User: The target is the probable transcription termination protein NusA from a Hadesarchaea archaeon, possibly just one domain of it.

Target sequence: MSITLSEEEMRYISLLEMVSGVKARDCIFSEEENRLIFLVEKELVGLCVGKNGRHIKKLRRLLGKEVEVVGYSEDPEEFLRLLFAPVQLSSLTLTEEDGKKVAVVEVRPQEKGLAIGKAGARIKRAKKLAQRNLGIHNIIIR

Starting minibinder: QPPLPNMSWAEIYRRARREMEQDEEEEDENADTVYFMGGVLVIRSPDGELRIATPEEEEEYEEEFAREQAEAAAAAQ

Backbone model:
């Protein structure tokens, strides 16, 4: 069901709601990217970002940090595809190892670096969001 | 957990309210929009086409962000 949010996470989420009208499901910080990442229902991403990104631009100015919005889906396969967009997954398999959910994904070879991200930042935060929101223990990129 | 912001939450919310009250909605339908999608910087053209930013465009974006941060810090004094 729910994510346990810290006081600071709730304050960032409240600010996003004030600026965009959208209540985020989760909020994490990527230290490697110096970026706040808000998870919102996938249908609300456009409203959250605002026409021409104006809501996110306001948040960037107010907070002095980059801000990104990611769409949530209750469907694990769709959520995993959203976590890696705009990189497309050529293959996606959900499996279990020792009773723990594991996602095995493939991307085009030339996009593998984009999927992993600088210093592994992208795969690291994808794992964090997947664990917190859908209980996926690990993500493996082949 | 997200870090504490550089200023108090009360001041952040006060500035947010001020910006929204002074915000004039201007649409520039002839301008590209630059934003992150899934950790990748993308550029959306006015006709809705998306492309991944070049390394030079990403560097320019980071430089602009640094300038905006410096201006915000100066204004807070």
């Amino acid at each position: 069901m729910s994510i346990t949010l810290s006081e600071e996470e709730m304050r960032y989420i409240s600010l996003l709601e004030m600026v965009s009208g959208v209540k985020a499901r989760d909020c994490i910080f990527s230290e490697e990217e110096n970026r706040l990442i808000f998870l919102v229902e996938k249908e609300l991403v456009g409203l959250c970002v605002g026409k021409n990104g104006r809501h996110i631009k306001k948040l960037r100015r107010l907070l002095g940090k980059e801000v990104e919005v990611v769409g949530y889906s209750e469907d694990p396969e769709e959520f995993l595809r959203l976590l890696f967009a705009p990189v497309q997954l050529s293959s996606l398999t959900l499996t279990e190892e020792d009773g723990k959910k594991v996602a095995v994904v493939e991307v085009r070879p030339q996009e593998k670096g984009l999927a992993i991200g600088k210093a592994g930042a992208r795969i690291k935060r994808a794992k964090k969001l997947a664990q917190r929101n859908l209980g996926i223990h690990n993500i493996i990129i082949r | 957990q997200p870090p504490l912001p550089n200023m108090s939450w009360a001041e952040i919310y006060r500035r947010a309210r001020r910006e929204m009250e002074q915000d004039e909605e201007e649409e520039d339908e002839n301008a590209d929009t630059v934003y992150f999608m899934g950790g990748v910087l993308v550029i959306r053209s006015p006709d809705g086409e998306l492309r991944i930013a070049t390394p030079e465009e990403e560097e320019e974006y980071e430089e602009e962000f640094a300038r905006e941060q410096a201006e915000a810090a100066a204004a807070a004094q």

Where does the binder sit?

Advisor: Its first helix lies against target L15, M18 and V19, and an acidic loop faces target K51, R54 and K58. A turn between two strands meets target E68, and the second helix runs past target R60 and E66. These structures and all effects on binding are computed, not measured.

User: Binder E19 forms a salt bridge with target R61, E24 has no steady partner, E27 grazes target K51, and F65 rests on target R60 and G64 to E66. Would you expect E19M/E24D/E27I/F65H to destabilise the complex?

Advisor: No, the complex is likely stabilised, and this becomes the best design so far. M19 lies against target K58, R61 and L62, I27 meets target K51 and R54, and H65 hydrogen-bonds to target R60; D24 stays free. The long carbon stems of lysine and arginine may welcome nonpolar partners.

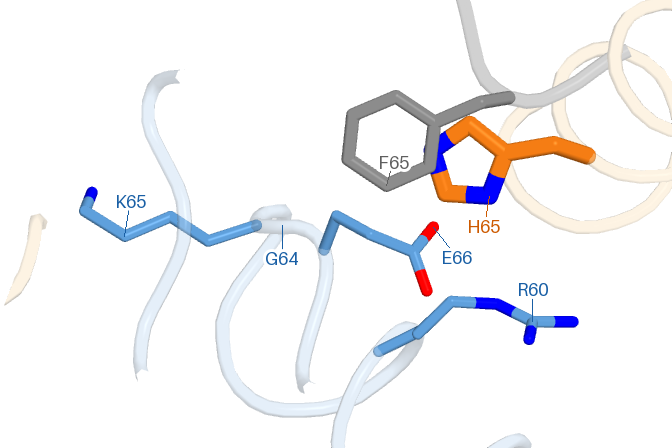
F65H beside target R60 and E66, with the old side chain gray, the new one orange and target residues blue. Each close-up shows one of several predicted models, with close polar atoms joined by dashes; the text goes by what most predictions agree on, which may be fewer bonds.

User: Binder Y61 hydrogen-bonds to target R60 and E66, while E29, A31 and E71 brush target K51, N52 and R61 respectively. Might the E29D/A31N/Y61L/E71D mutant bind more poorly?

Advisor: Yes, far poorer binding is expected, and the binder cannot be placed reliably. Leucine cannot make tyrosine's side-chain hydrogen bonds, which may contribute.

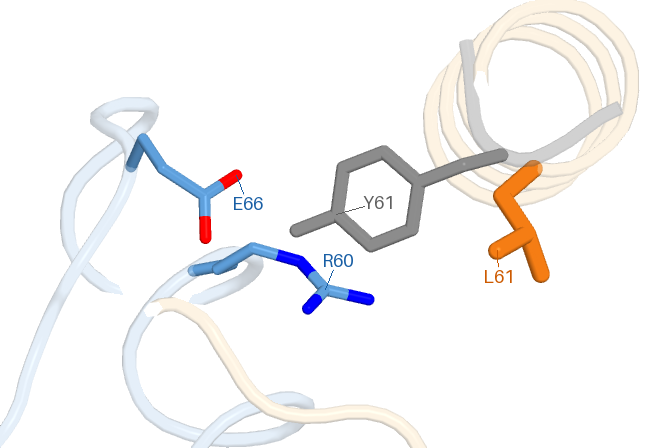
Y61L overlaid on the earlier pose, near target R60 and E66.

User: Binder R15 grazes target L62, and the G39 backbone hydrogen-bonds to target E68. Does R15L/G39W undermine what the best design so far does well?

Advisor: Yes, it is predicted to undermine it severely, leaving no trustworthy arrangement. A tight glycine turn may have no room for tryptophan, though R15L could also matter.

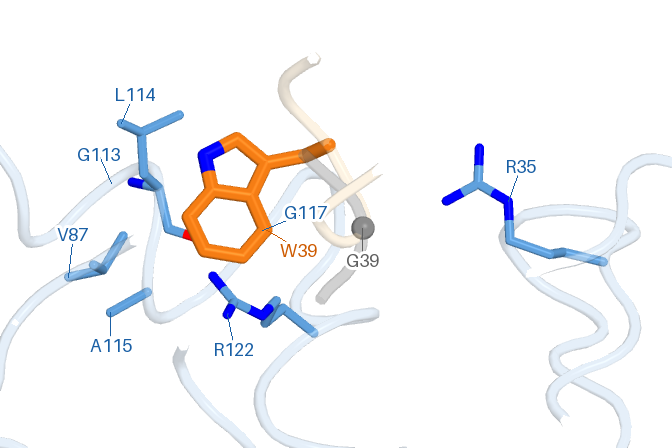
G39W overlaid on the earlier pose, near target R35, L114 and R122.

User: The binder's G38 backbone hydrogen-bonds to target E68 and R122, and V42 touches target P86. True or false: G38N/V42I would favor binding.

Advisor: False; predicted binding is about the same, so neither mutation is kept. N38 retains those bonds and adds others to the backbone of target L82 and A85, while I42 still touches target P86. Losses elsewhere, including binder D23's salt bridge to target R54, may offset the gains.

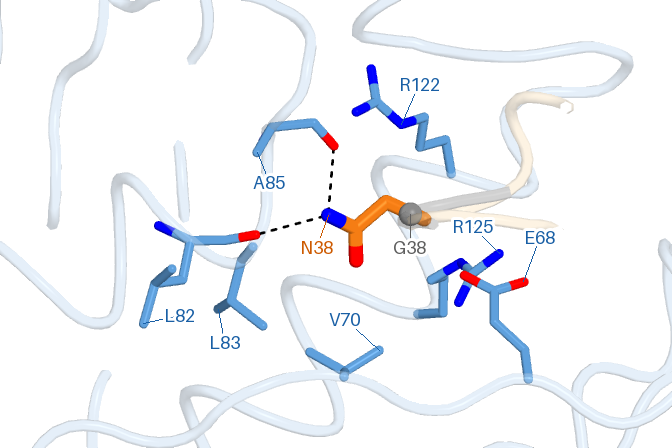
G38N among target E68, L82, A85 and R122.

User: Binder I12 touches target L15, E26 skims target N52, and Y61 bonds to target R60 and E66. Would you expect I12V/E26P/Y61H to destabilise the complex?

Advisor: No, it is likely stabilised, and these mutations carry forward. V12 still touches target L15, H61 keeps the bond to target E66, and the P26 backbone bonds to target R54. Proline may steady the loop, although its effect is not isolated.

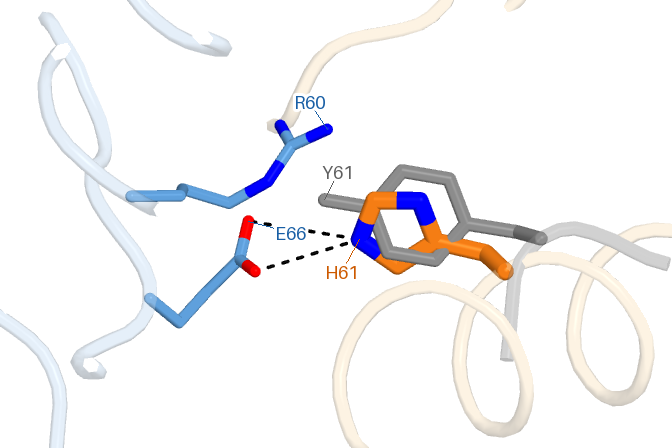
Y61H beside target R60 and E66.

User: Binder Y13 lies on target S14, L15 and M18 and hydrogen-bonds to the target's R11 backbone; E64 grazes target K57 and R60. Might Y13H/E64F bind more poorly?

Advisor: Yes, poorer binding is expected. H13 reaches only target M18, and F64 finds no lasting partner. The smaller, more polar ring at 13 probably covers this patch less well.

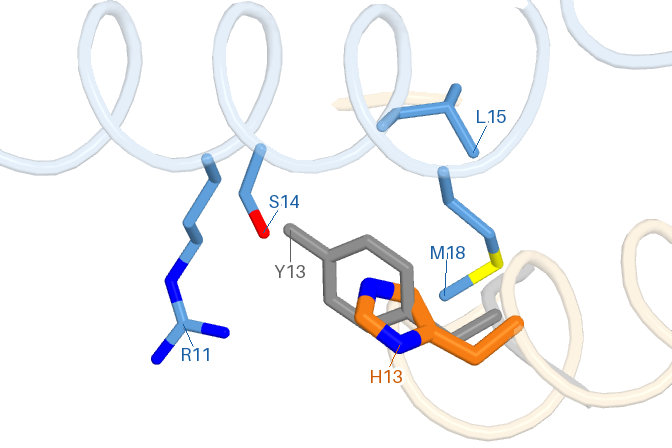
Y13H against target R11, S14, L15 and M18.

User: Binder T33 touches target N52 and bonds to its backbone; H65 rests on target K65 and E66, bonding to the latter's backbone. Does T33N/H65S undermine the best design so far?

Advisor: No, it keeps pace in the prediction, but is not adopted. N33 preserves the backbone bond, while S65 only brushes target R60 and E66. New contacts from the binder's first helix may compensate.

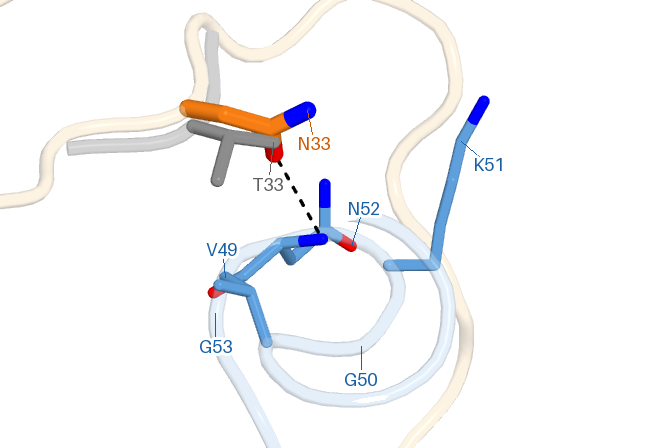
T33N beside target V49 to G53.

User: Binder Q1 grazes target E8, M19 lies on target K58 and L62, and H61 bonds to target E66. True or false: Q1S/M19I/H61K would favor binding.

Advisor: False; it should strongly disfavor binding, and no dependable complex emerges. Branched isoleucine may lack methionine's reach, and K61 may be repelled by target R60.

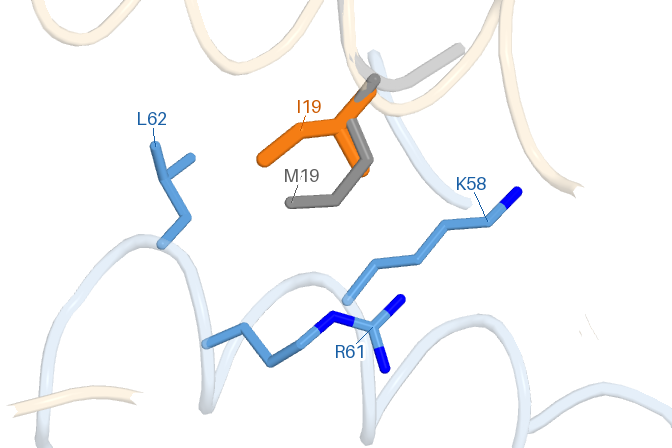
M19I near target K58, R61 and L62.

User: Binder P3 touches target Y12 and L63, Y13 covers target S14, L15 and M18, the E25 backbone bonds to target R54, and Q69 meets target G64. Would you expect P3L/Y13W/E25K/Q69P to destabilise the complex?

Advisor: Yes, it is likely greatly destabilised, with the binder's position uncertain. Plausible causes include proline disrupting the second helix, lysine facing a basic surface and tryptophan crowding its patch.

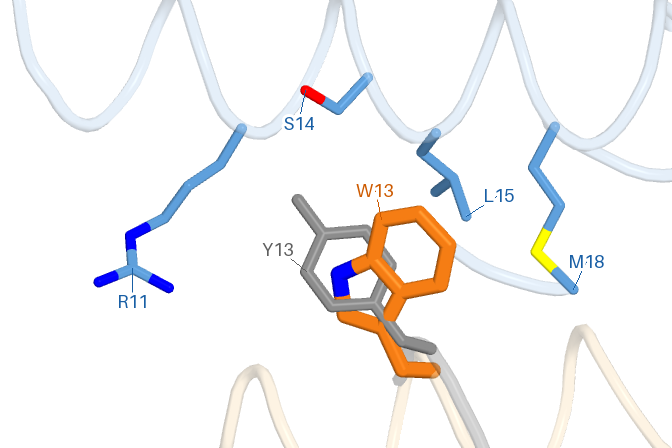
Y13W near target R11, S14, L15 and M18.

User: Binder Y13 also has that bond to the target's R11 backbone, and V40 touches target P86 and L114. Might Y13F/V40I bind more poorly?

Advisor: No; it should bind better, and both mutations are kept. F13 loses the bond but still covers target S14, L15 and M18, while I40 additionally reaches target R122. The ring seems to matter more than its hydroxyl, though either mutation could supply the gain.

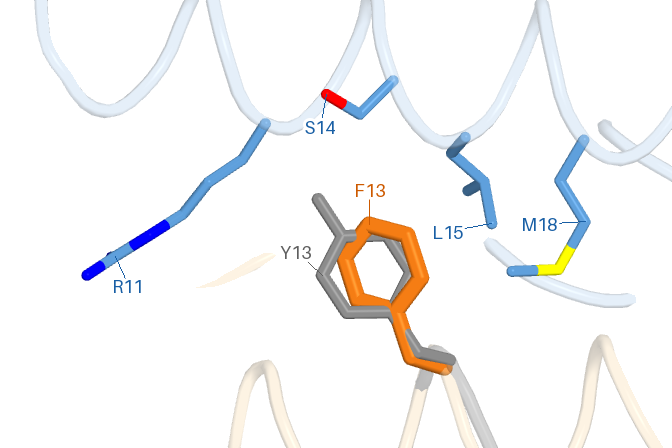
Y13F against target R11, S14, L15 and M18.

User: Binder Q1 skims target E8, Y12 and F29; M19 lies on target K58, R61 and L62; the D28 backbone bonds to target N52; and F36 touches target R35, E66 and E68. Does Q1P/M19S/D28A/F36Y undermine the best design so far?

Advisor: Yes, the predicted setback is large. P1 and Y36 keep the same partners, but S19 holds only target K58 and A28 loses its bond. The damage therefore probably comes from positions 19 or 28.

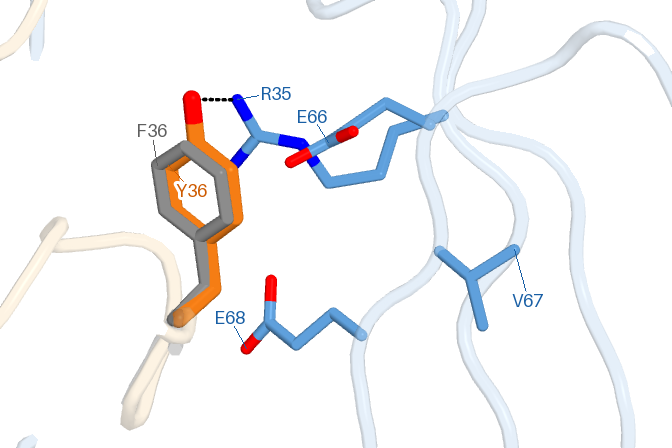
F36Y beside target R35, E66 and E68.

User: Binder W9 sits on target E8, R11 and Y12, P26 grazes target N52, I27 touches target K51, and G38 bonds to target E68 and R122. True or false: W9Y/P26H/I27Y/G38D would favor binding.

Advisor: False; binding is expected to suffer greatly. The placement is too uncertain for contacts to explain why, but aspartate near target E68 could be repelled.

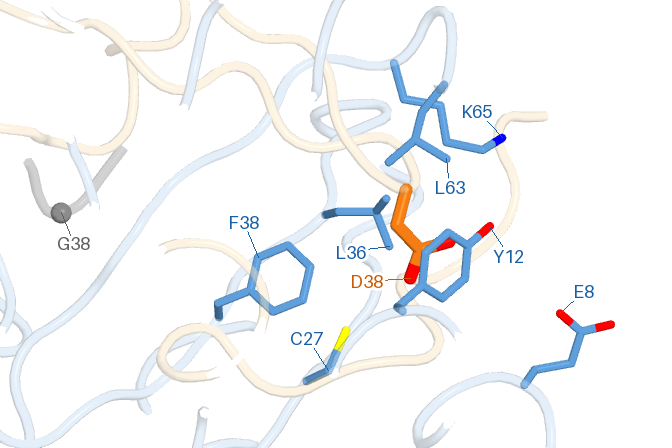
G38D overlaid on the earlier pose, with target E8, Y12, L36 and L63.

User: Binder I27 touches target K51, which also pairs with binder E29. The D28 and G39 backbones bond to target N52 and E68 respectively. Would you expect I27T/D28H/E29W/G39D to destabilise the complex?

Advisor: Yes, it is likely much less stable, and no convincing fit appears. Removing acids from beside a basic loop while adding one near target E68 may spoil the charge match in both places.

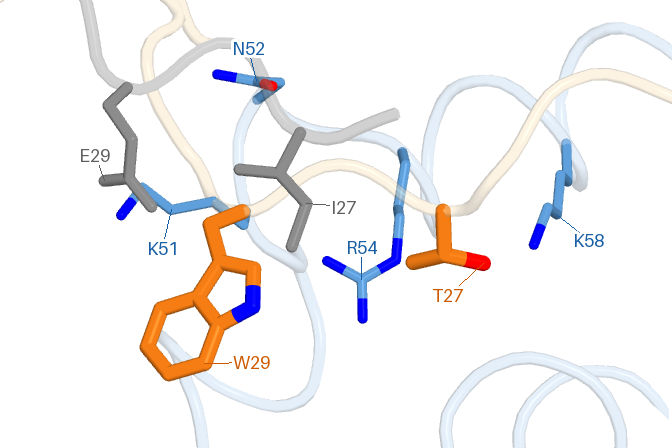
I27T and E29W overlaid on the earlier pose, near target K51, N52, R54 and K58.

User: Binder F13 covers target S14, L15 and M18, M19 spans target K58, R61 and L62, and V42 touches target P86. Might F13A/M19E/V42I bind more poorly?

Advisor: Yes, much poorer binding is expected. A13 loses the patch, E19 regains its salt bridge to target R61 but leaves target K58, and I42 hardly reaches target P86. The restored charge pair apparently cannot replace the lost nonpolar contact.

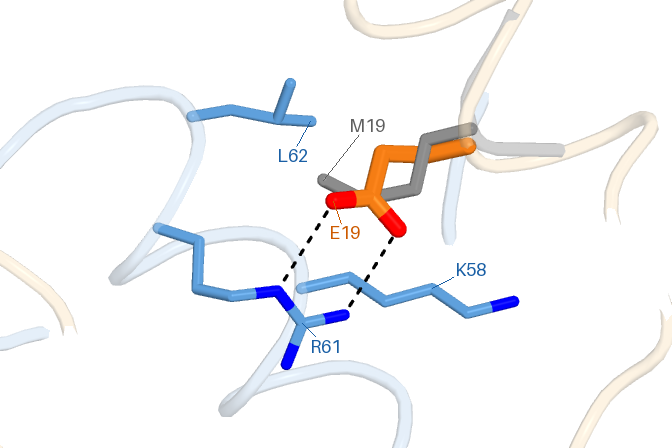
M19E beside target K58, R61 and L62.

User: Binder R14 and V34 have no steady contact with the target. Does R14A/V34K undermine the best design so far?

Advisor: No, it is predicted to build on it, and both mutations stay. A14 remains off the interface and K34 only grazes target I56. Binder R15 and E71 gain contacts with target R61, while I40 and V42 lose some of theirs. The contacts do not clearly explain the improvement.

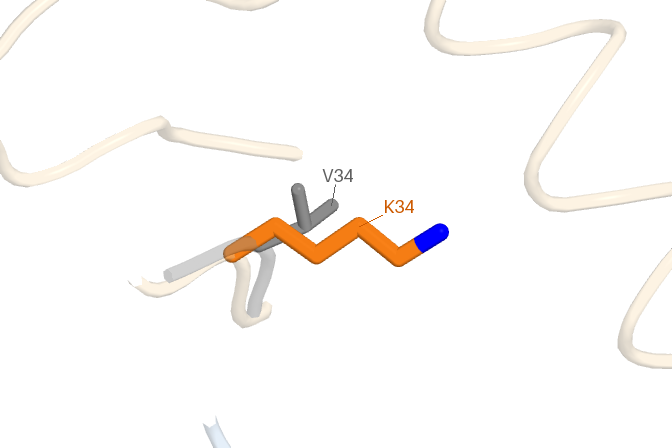
V34K, with no target residue close enough to draw.

User: Binder Q1 brushes target E8, V12 touches target L15, and the E25 backbone bonds to target R54. True or false: Q1I/V12A/E25Y would favor binding.

Advisor: False; it is predicted to disfavor binding strongly. I1 gains partners including target Y12 and L36, and Y25 spreads over target R54, K57, K58 and R61, but A12 scarcely reaches target L15. Looser helix packing or the lost negative charge may outweigh these new loop contacts.

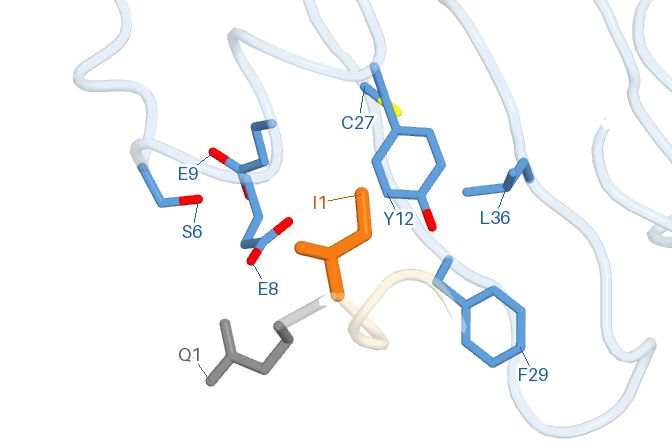
Q1I with the old binder overlaid on the new pose, near target E8, E9, Y12 and L36.

User: Binder F13 covers target S14, L15 and M18, and Q69 touches target G64. Would you expect F13S/Q69T to destabilise the complex?

Advisor: Yes, it is likely destabilised. T69 hydrogen-bonds to the target's G64 backbone, but S13 merely skims target M18. Losing the ring is the likelier cause, in keeping with the mutant containing F13A.

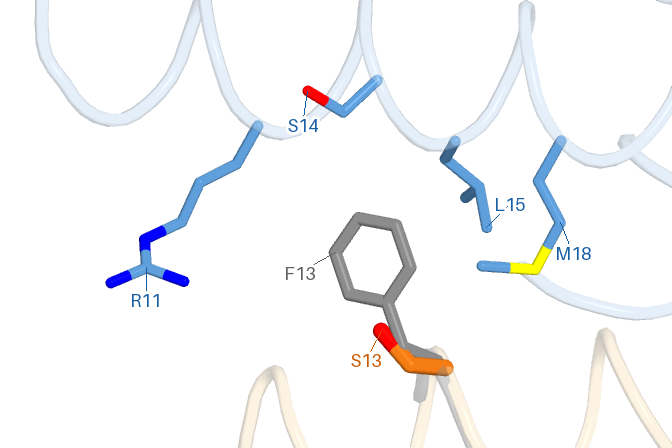
F13S near target R11, S14, L15 and M18.

User: Which design is best overall?

Advisor: The one combining E19M/E24D/E27I/F65H, I12V/E26P/Y61H, Y13F/V40I and R14A/V34K. It is predicted to bind far better than the start, with a confidently modelled interface.

Final sequence: QPPLPNMSWAEVFARARRMMEQDDEPIDENADTKYFMGGILVIRSPDGELRIATPEEEEEHEEEHAREQAEAAAAAQ

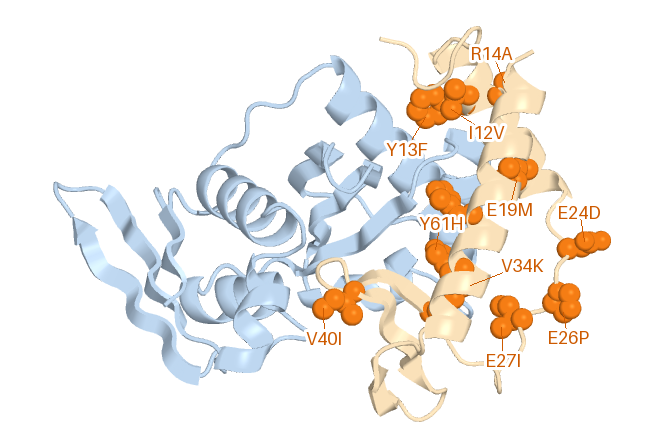
The final complex, with the target pale blue, the binder pale orange and side chains that differ from the start as orange spheres.

User: What does this target want from a binder?

Advisor: The predictions favor a nonpolar face on the binder's first helix: W9 on target R11 and Y12, valine at 12 on target L15, phenylalanine at 13 over target S14, L15 and M18, and a long, flexible methionine at 19 across target K58, R61 and L62.

In the following loop, they favor acidic character, with D23 pairing with target R54 and K58, alongside proline at 26 and a nonpolar I27. Binder F36 lies on target R35, E66 and E68, the G38 and G39 backbones bond to target E68, and I40 meets target P86. On the second helix, histidine at 61 bonds to target E66, while binder E64, E68 and E71 complement target R60 and R61.

They disfavor mutants with small residues, histidine or tryptophan at 13; alanine at 12; serine, isoleucine or glutamate at 19; aspartate at 38 or 39; tryptophan at 39; and leucine or lysine at 61. Because the mutations come in groups, each preference is an inference. Overall, the predictions favor preserving the helix packing, the turn and the charge match over simply adding contacts.